Researcher: The target is an EthD family reductase from Hyphomicrobiales. The site is mostly helical, with neighbouring loops and strands, and the binder is a 76-residue minibinder.

Target sequence: MIRRVSFIRRKDGITRDEFEAIWTGEHAAIVRQVPGIRGIRFSMIDHLAPADIGWDGVGETWFDTIADADRAFATEPFASRLAVNRPQFIGHAHSCYIVERDPVPPSALANLEEKK

Starting binder: MKSPEEELGELIKEIWEELDKDDANIEKLEKLLKEFKETLEYGKKSGELSESQVEQFEYIAEVFEREIKYKKEEQQ

Modeller: All structures and binding effects here come from computation, not from experiment. The binder meets the target through helices 1 and 3. Each trial mutates the template, meaning the best design so far.

Researcher: In helix 3, E55 touches target H92 and hydrogen-bonds to the A93 backbone. What does E55->Y do?

Modeller: Predicted affinity decreases sharply, and no reliable binding arrangement emerges. The aromatic ring may be too bulky for this spot.

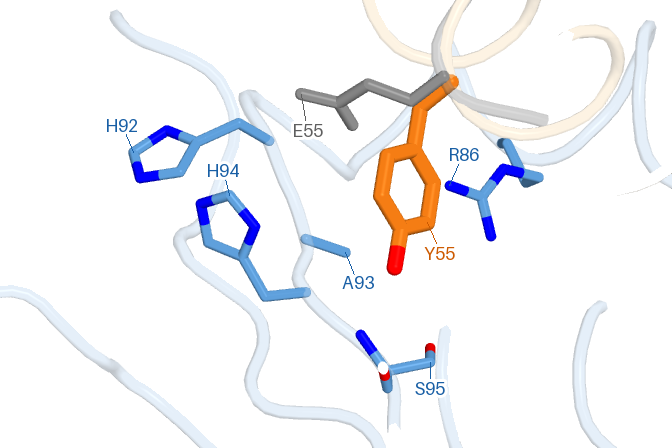
E55->Y overlaid on the template's complex near target H92 and A93, with the old side chain gray, the new orange and target residues blue. Dashes in these pictures mark polar contacts in a single prediction; the text follows the consensus of the predictions, so the two can differ.

Researcher: And S52->M, in the same helix? The serine lies against target I90.

Modeller: Predicted affinity increases, making this the template. M52 keeps the I90 contact and gains a backbone hydrogen bond with target R86. Its longer, nonpolar side chain probably suits I90 better. Binder E55 loses its H92 and A93 contacts and S50 leaves target P87, so these seem dispensable.

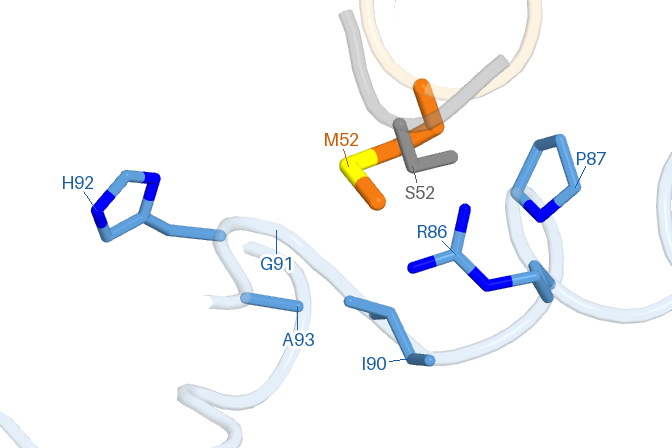
S52->M beside target R86, P87 and I90.

Researcher: Further along, V63 touches target D70. What about V63->K?

Modeller: It is predicted to be very damaging. K63 forms a salt bridge with D70, but the binder sits differently. The original fit may need a compact side chain here.

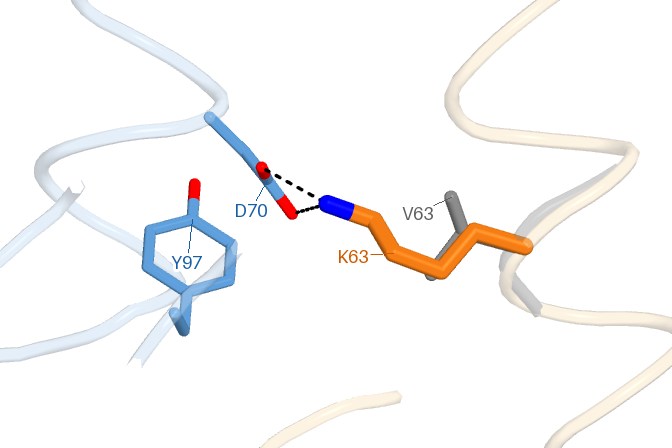
V63->K near target D70 and Y97, with the old binder overlaid on the new arrangement.

Researcher: Take K13->N, Q56->E and I60->V together. K13, in helix 1, touches target E76. In helix 3, I60 touches target A74, while Q56 contacts L82 and A83 and hydrogen-bonds to the A79 and A83 backbones.

Modeller: The modelled interface deteriorates badly. N13 and V60 keep their partners, but E56 trades the backbone bonds for a salt bridge with target R86. Binder M52 and Q53 also lose hydrogen bonds. This trial cannot apportion blame.

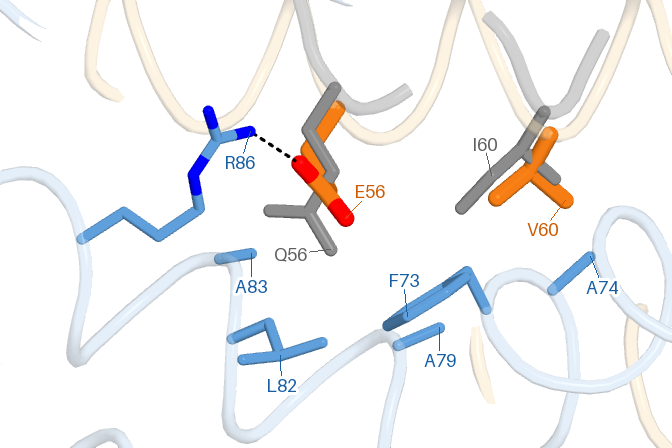
Q56->E and I60->V among target A74, A79, A83 and R86.

Researcher: What of M52->K, Q56->H and R66->N? M52 meets target R86 and I90, Q56 makes those backbone bonds, and R66, also in helix 3, pairs with target D70.

Modeller: Predicted affinity is far lower, with no dependable placement. Nonpolar packing, hydrogen bonding and a salt bridge are all put at risk, and any could matter.

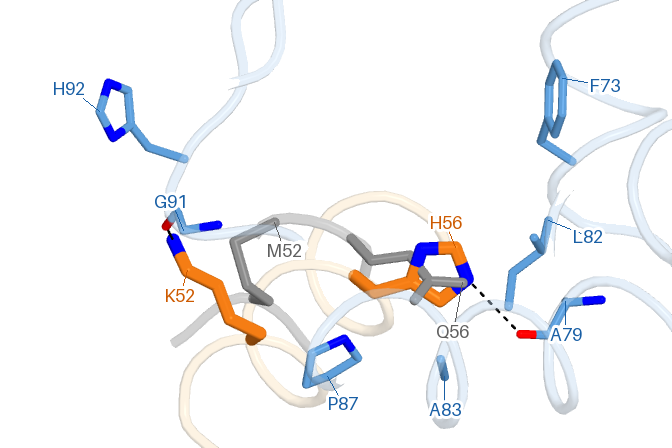
Q56->H and M52->K near target A79, A83 and P87.

Researcher: Suppose Q56->E comes alone, replacing the amide that bonds to target A79 and A83.

Modeller: Predicted affinity falls steeply, and the binder finds no convincing position. Glutamine can donate hydrogen bonds to backbone carbonyls, whereas charged glutamate cannot, which may explain the loss.

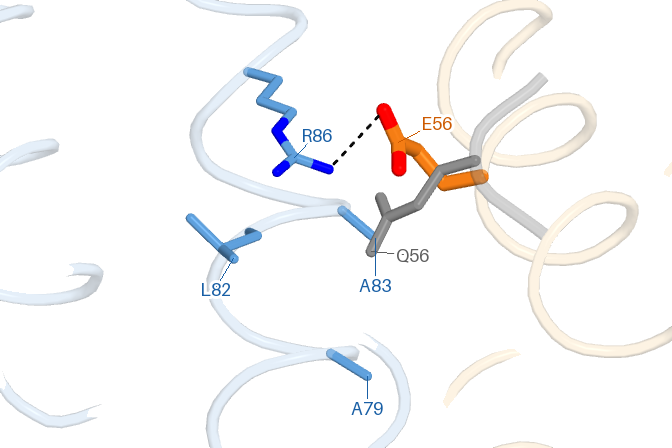
Q56->E beside target A79, L82, A83 and R86.

Researcher: How about G9->R, Q53->L and Y59->M? G9, in helix 1, grazes target E76 and S80. In helix 3, Q53 bonds to the target's A83 backbone and touches P87, and Y59 hydrogen-bonds to D70.

Modeller: The set is predicted to be highly damaging, leaving the complex unresolved. Arginine may crowd the space glycine leaves, and leucine cannot make the glutamine's bond, but neither effect is isolated.

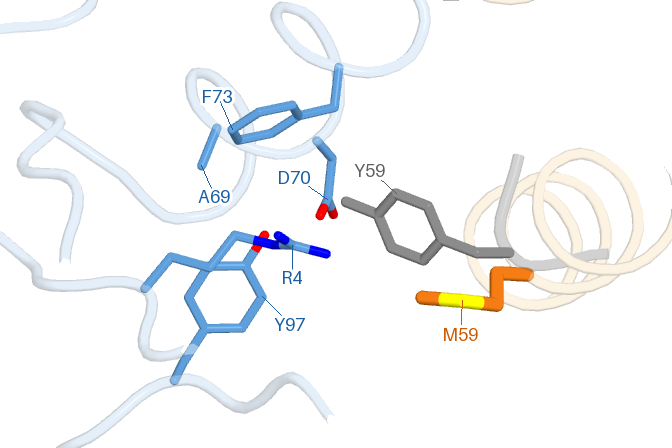
Y59->M near target R4, D70 and Y97.

Researcher: What does I60->V do alone, where isoleucine rests on target A74?

Modeller: Predicted affinity is much lower. V60 still touches A74, and binder Y59 and V63 gain contacts with target F73 and A74. However, Q53 loses its A83 bond and P87 contact, and M52 its R86 bond. One missing methylene seems enough to change how the helix settles.

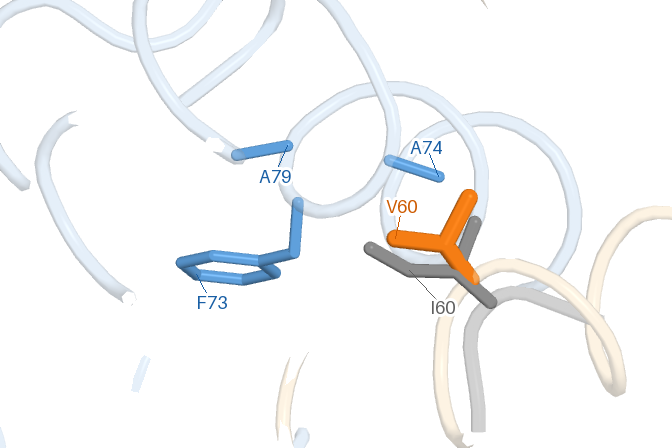
I60->V facing target F73, A74 and A79.

Researcher: Consider D20->Q, E55->M and Q56->E. D20, in helix 1, forms a salt bridge with target R71, E55 now just brushes target A93, and Q56 has its backbone bonds.

Modeller: The modelled interface deteriorates severely, with no trustworthy arrangement. Q56->E does that alone, so we learn little about the other two.

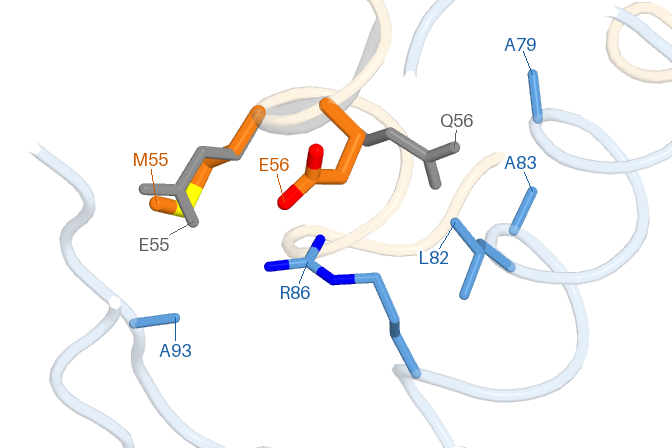
Q56->E and E55->M overlaid on the template's complex near target A83, R86 and A93.

Researcher: F57, in helix 3, leans on target A83. What happens with F57->E?

Modeller: Predicted affinity drops heavily, and the binder's position becomes uncertain. A charge is probably a poor partner for alanine's methyl group, and the ring may also support the binder's own fold.

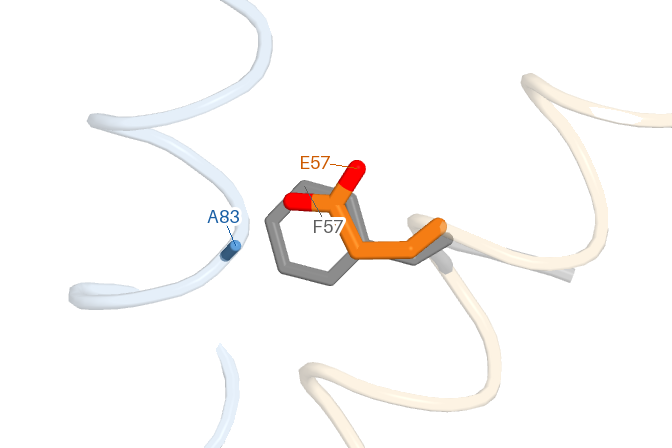
F57->E opposite target A83.

Researcher: And Y59->K, where tyrosine touches and hydrogen-bonds to target D70?

Modeller: It is predicted to be tolerated, with no clear gain, so the template stays. K59 only skims target S95, and binder M52 loses its R86 bond. The tyrosine's link to D70 appears optional.

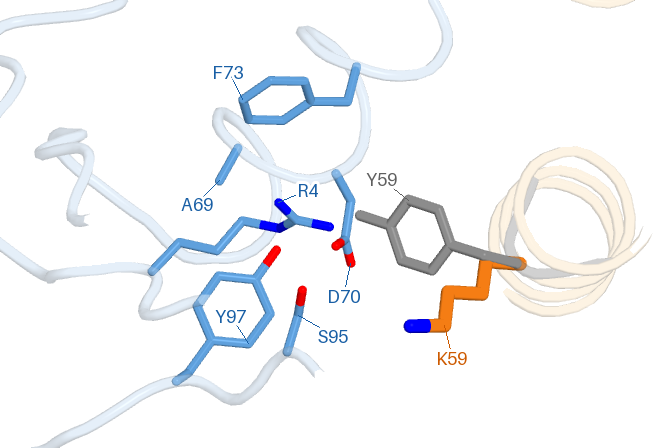
Y59->K near target D70, S95 and Y97.

Researcher: Q56->N shortens the side chain that reaches the target's A79 and A83 backbones. What follows?

Modeller: Predicted affinity decreases greatly, and no credible complex forms. Asparagine keeps the amide, so this position seems to need glutamine's reach as well as its chemistry.

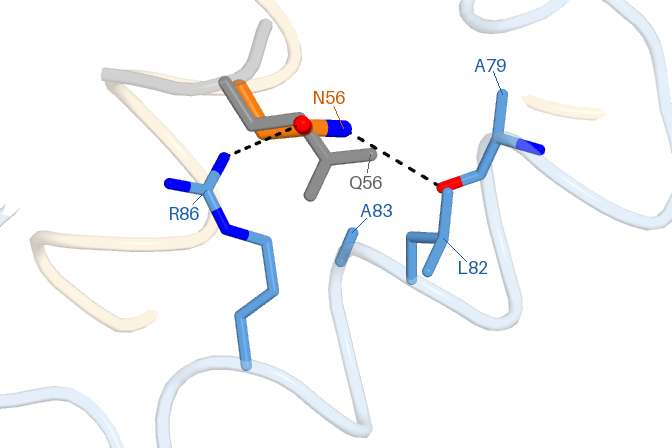
Q56->N beside target A79, L82 and A83.

Researcher: What about K13->N, K44->R and S50->L? K13 touches target E76, K44 in helix 2 has no lasting target contact, and S50, in the loop before helix 3, is at the fringe of target P87.

Modeller: The combination is predicted to be advantageous and becomes the template. L50 nestles against P87, N13 still touches E76, and R44 remains uninvolved. Binder M52 now lies against target R86 instead of bonding to it, while Q53 and Q56 lose contact with P87 and L82, respectively. Leucine covering the nonpolar proline ring is a plausible cause, though no trial isolates it.

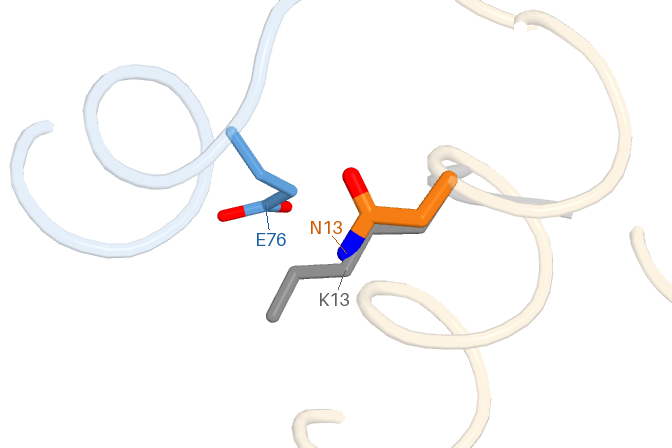
K13->N beside target E76.

Researcher: Take L50->N, F57->M and E67->Y. L50 covers target P87, F57 meets target A83, and E67, in helix 3, lightly brushes target A67.

Modeller: Predicted affinity is far lower, and the binder has no well-defined placement. Weakening two nonpolar contacts could be responsible, as could the added tyrosine bulk.

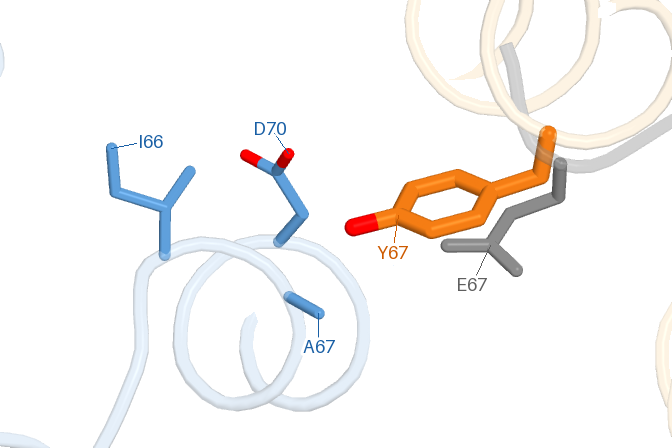
E67->Y near target I66, A67 and D70.

Researcher: And Q53->Y, Y59->H and I60->V? Q53 bonds to the target's A83 backbone, Y59 bonds to target D70 and Y97, and I60 sits on target A74.

Modeller: The modelled interface deteriorates markedly. Y53 touches target A83 and V84 without the hydrogen bond, H59 only grazes target R4, and V60 stays on A74. Binder N13, L50 and M52 lose contacts too. I60->V may be enough to explain this, given its effect alone.

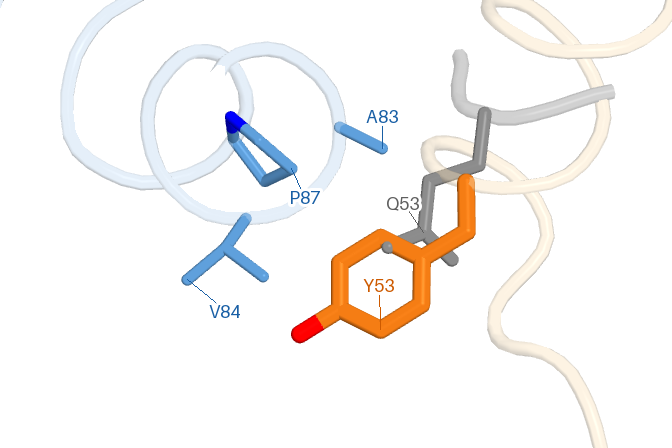
Q53->Y beside target A83, V84 and P87.

Researcher: What does D20->Q do alone, given the aspartate's salt bridge with target R71?

Modeller: Predicted affinity is essentially unchanged, and the template stands. Q20 makes no consistent contact, but binder E67 now pairs with R71, which may compensate.

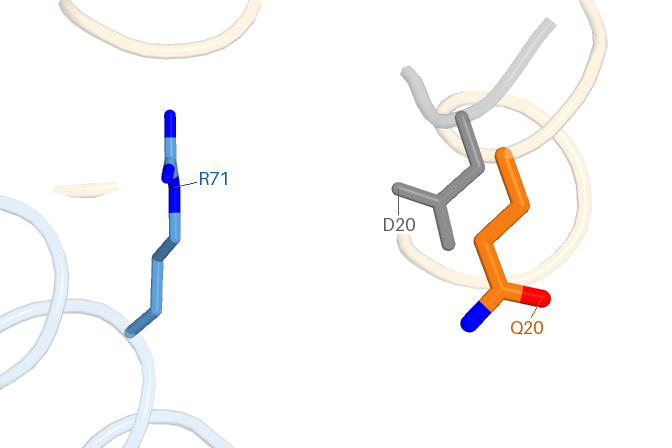
D20->Q near target R71.

Researcher: Which design is best overall?

Modeller: The one carrying S52->M, K13->N, K44->R and S50->L. Its predicted affinity is much higher than the starting binder's, and its interface is modelled with confidence.

Final binder: MKSPEEELGELINEIWEELDKDDANIEKLEKLLKEFKETLEYGRKSGELLEMQVEQFEYIAEVFEREIKYKKEEQQ

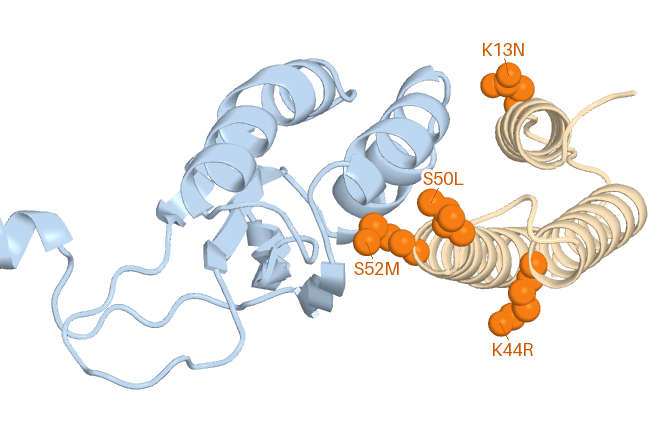
The final complex, with the target pale blue, the binder pale orange and side chains that differ from the start as orange spheres.

Researcher: So what does this target want from a binder?

Modeller: The predictions favor a closely fitted helix 3. Keep glutamine at binder position 56 for the target's A79 and A83 backbones, isoleucine at 60 against A74, phenylalanine at 57 against A83, and compact valine at 63 by D70. They also favor methionine at 52 and probably leucine at 50, covering the target's patch around P87 and I90.

Binder W16 meets target R71 and A74 but is never varied, while Q53's bond to target A83 and R66's salt bridge with target D70 are never tested alone. Binder Y59 and D20 each tolerate a substitution.

The predictions argue against shortening binder residues 56 or 60, putting glutamate at 56 or 57, tyrosine at 55 or lysine at 63. In these models, a new salt bridge does not make up for a disturbed fit.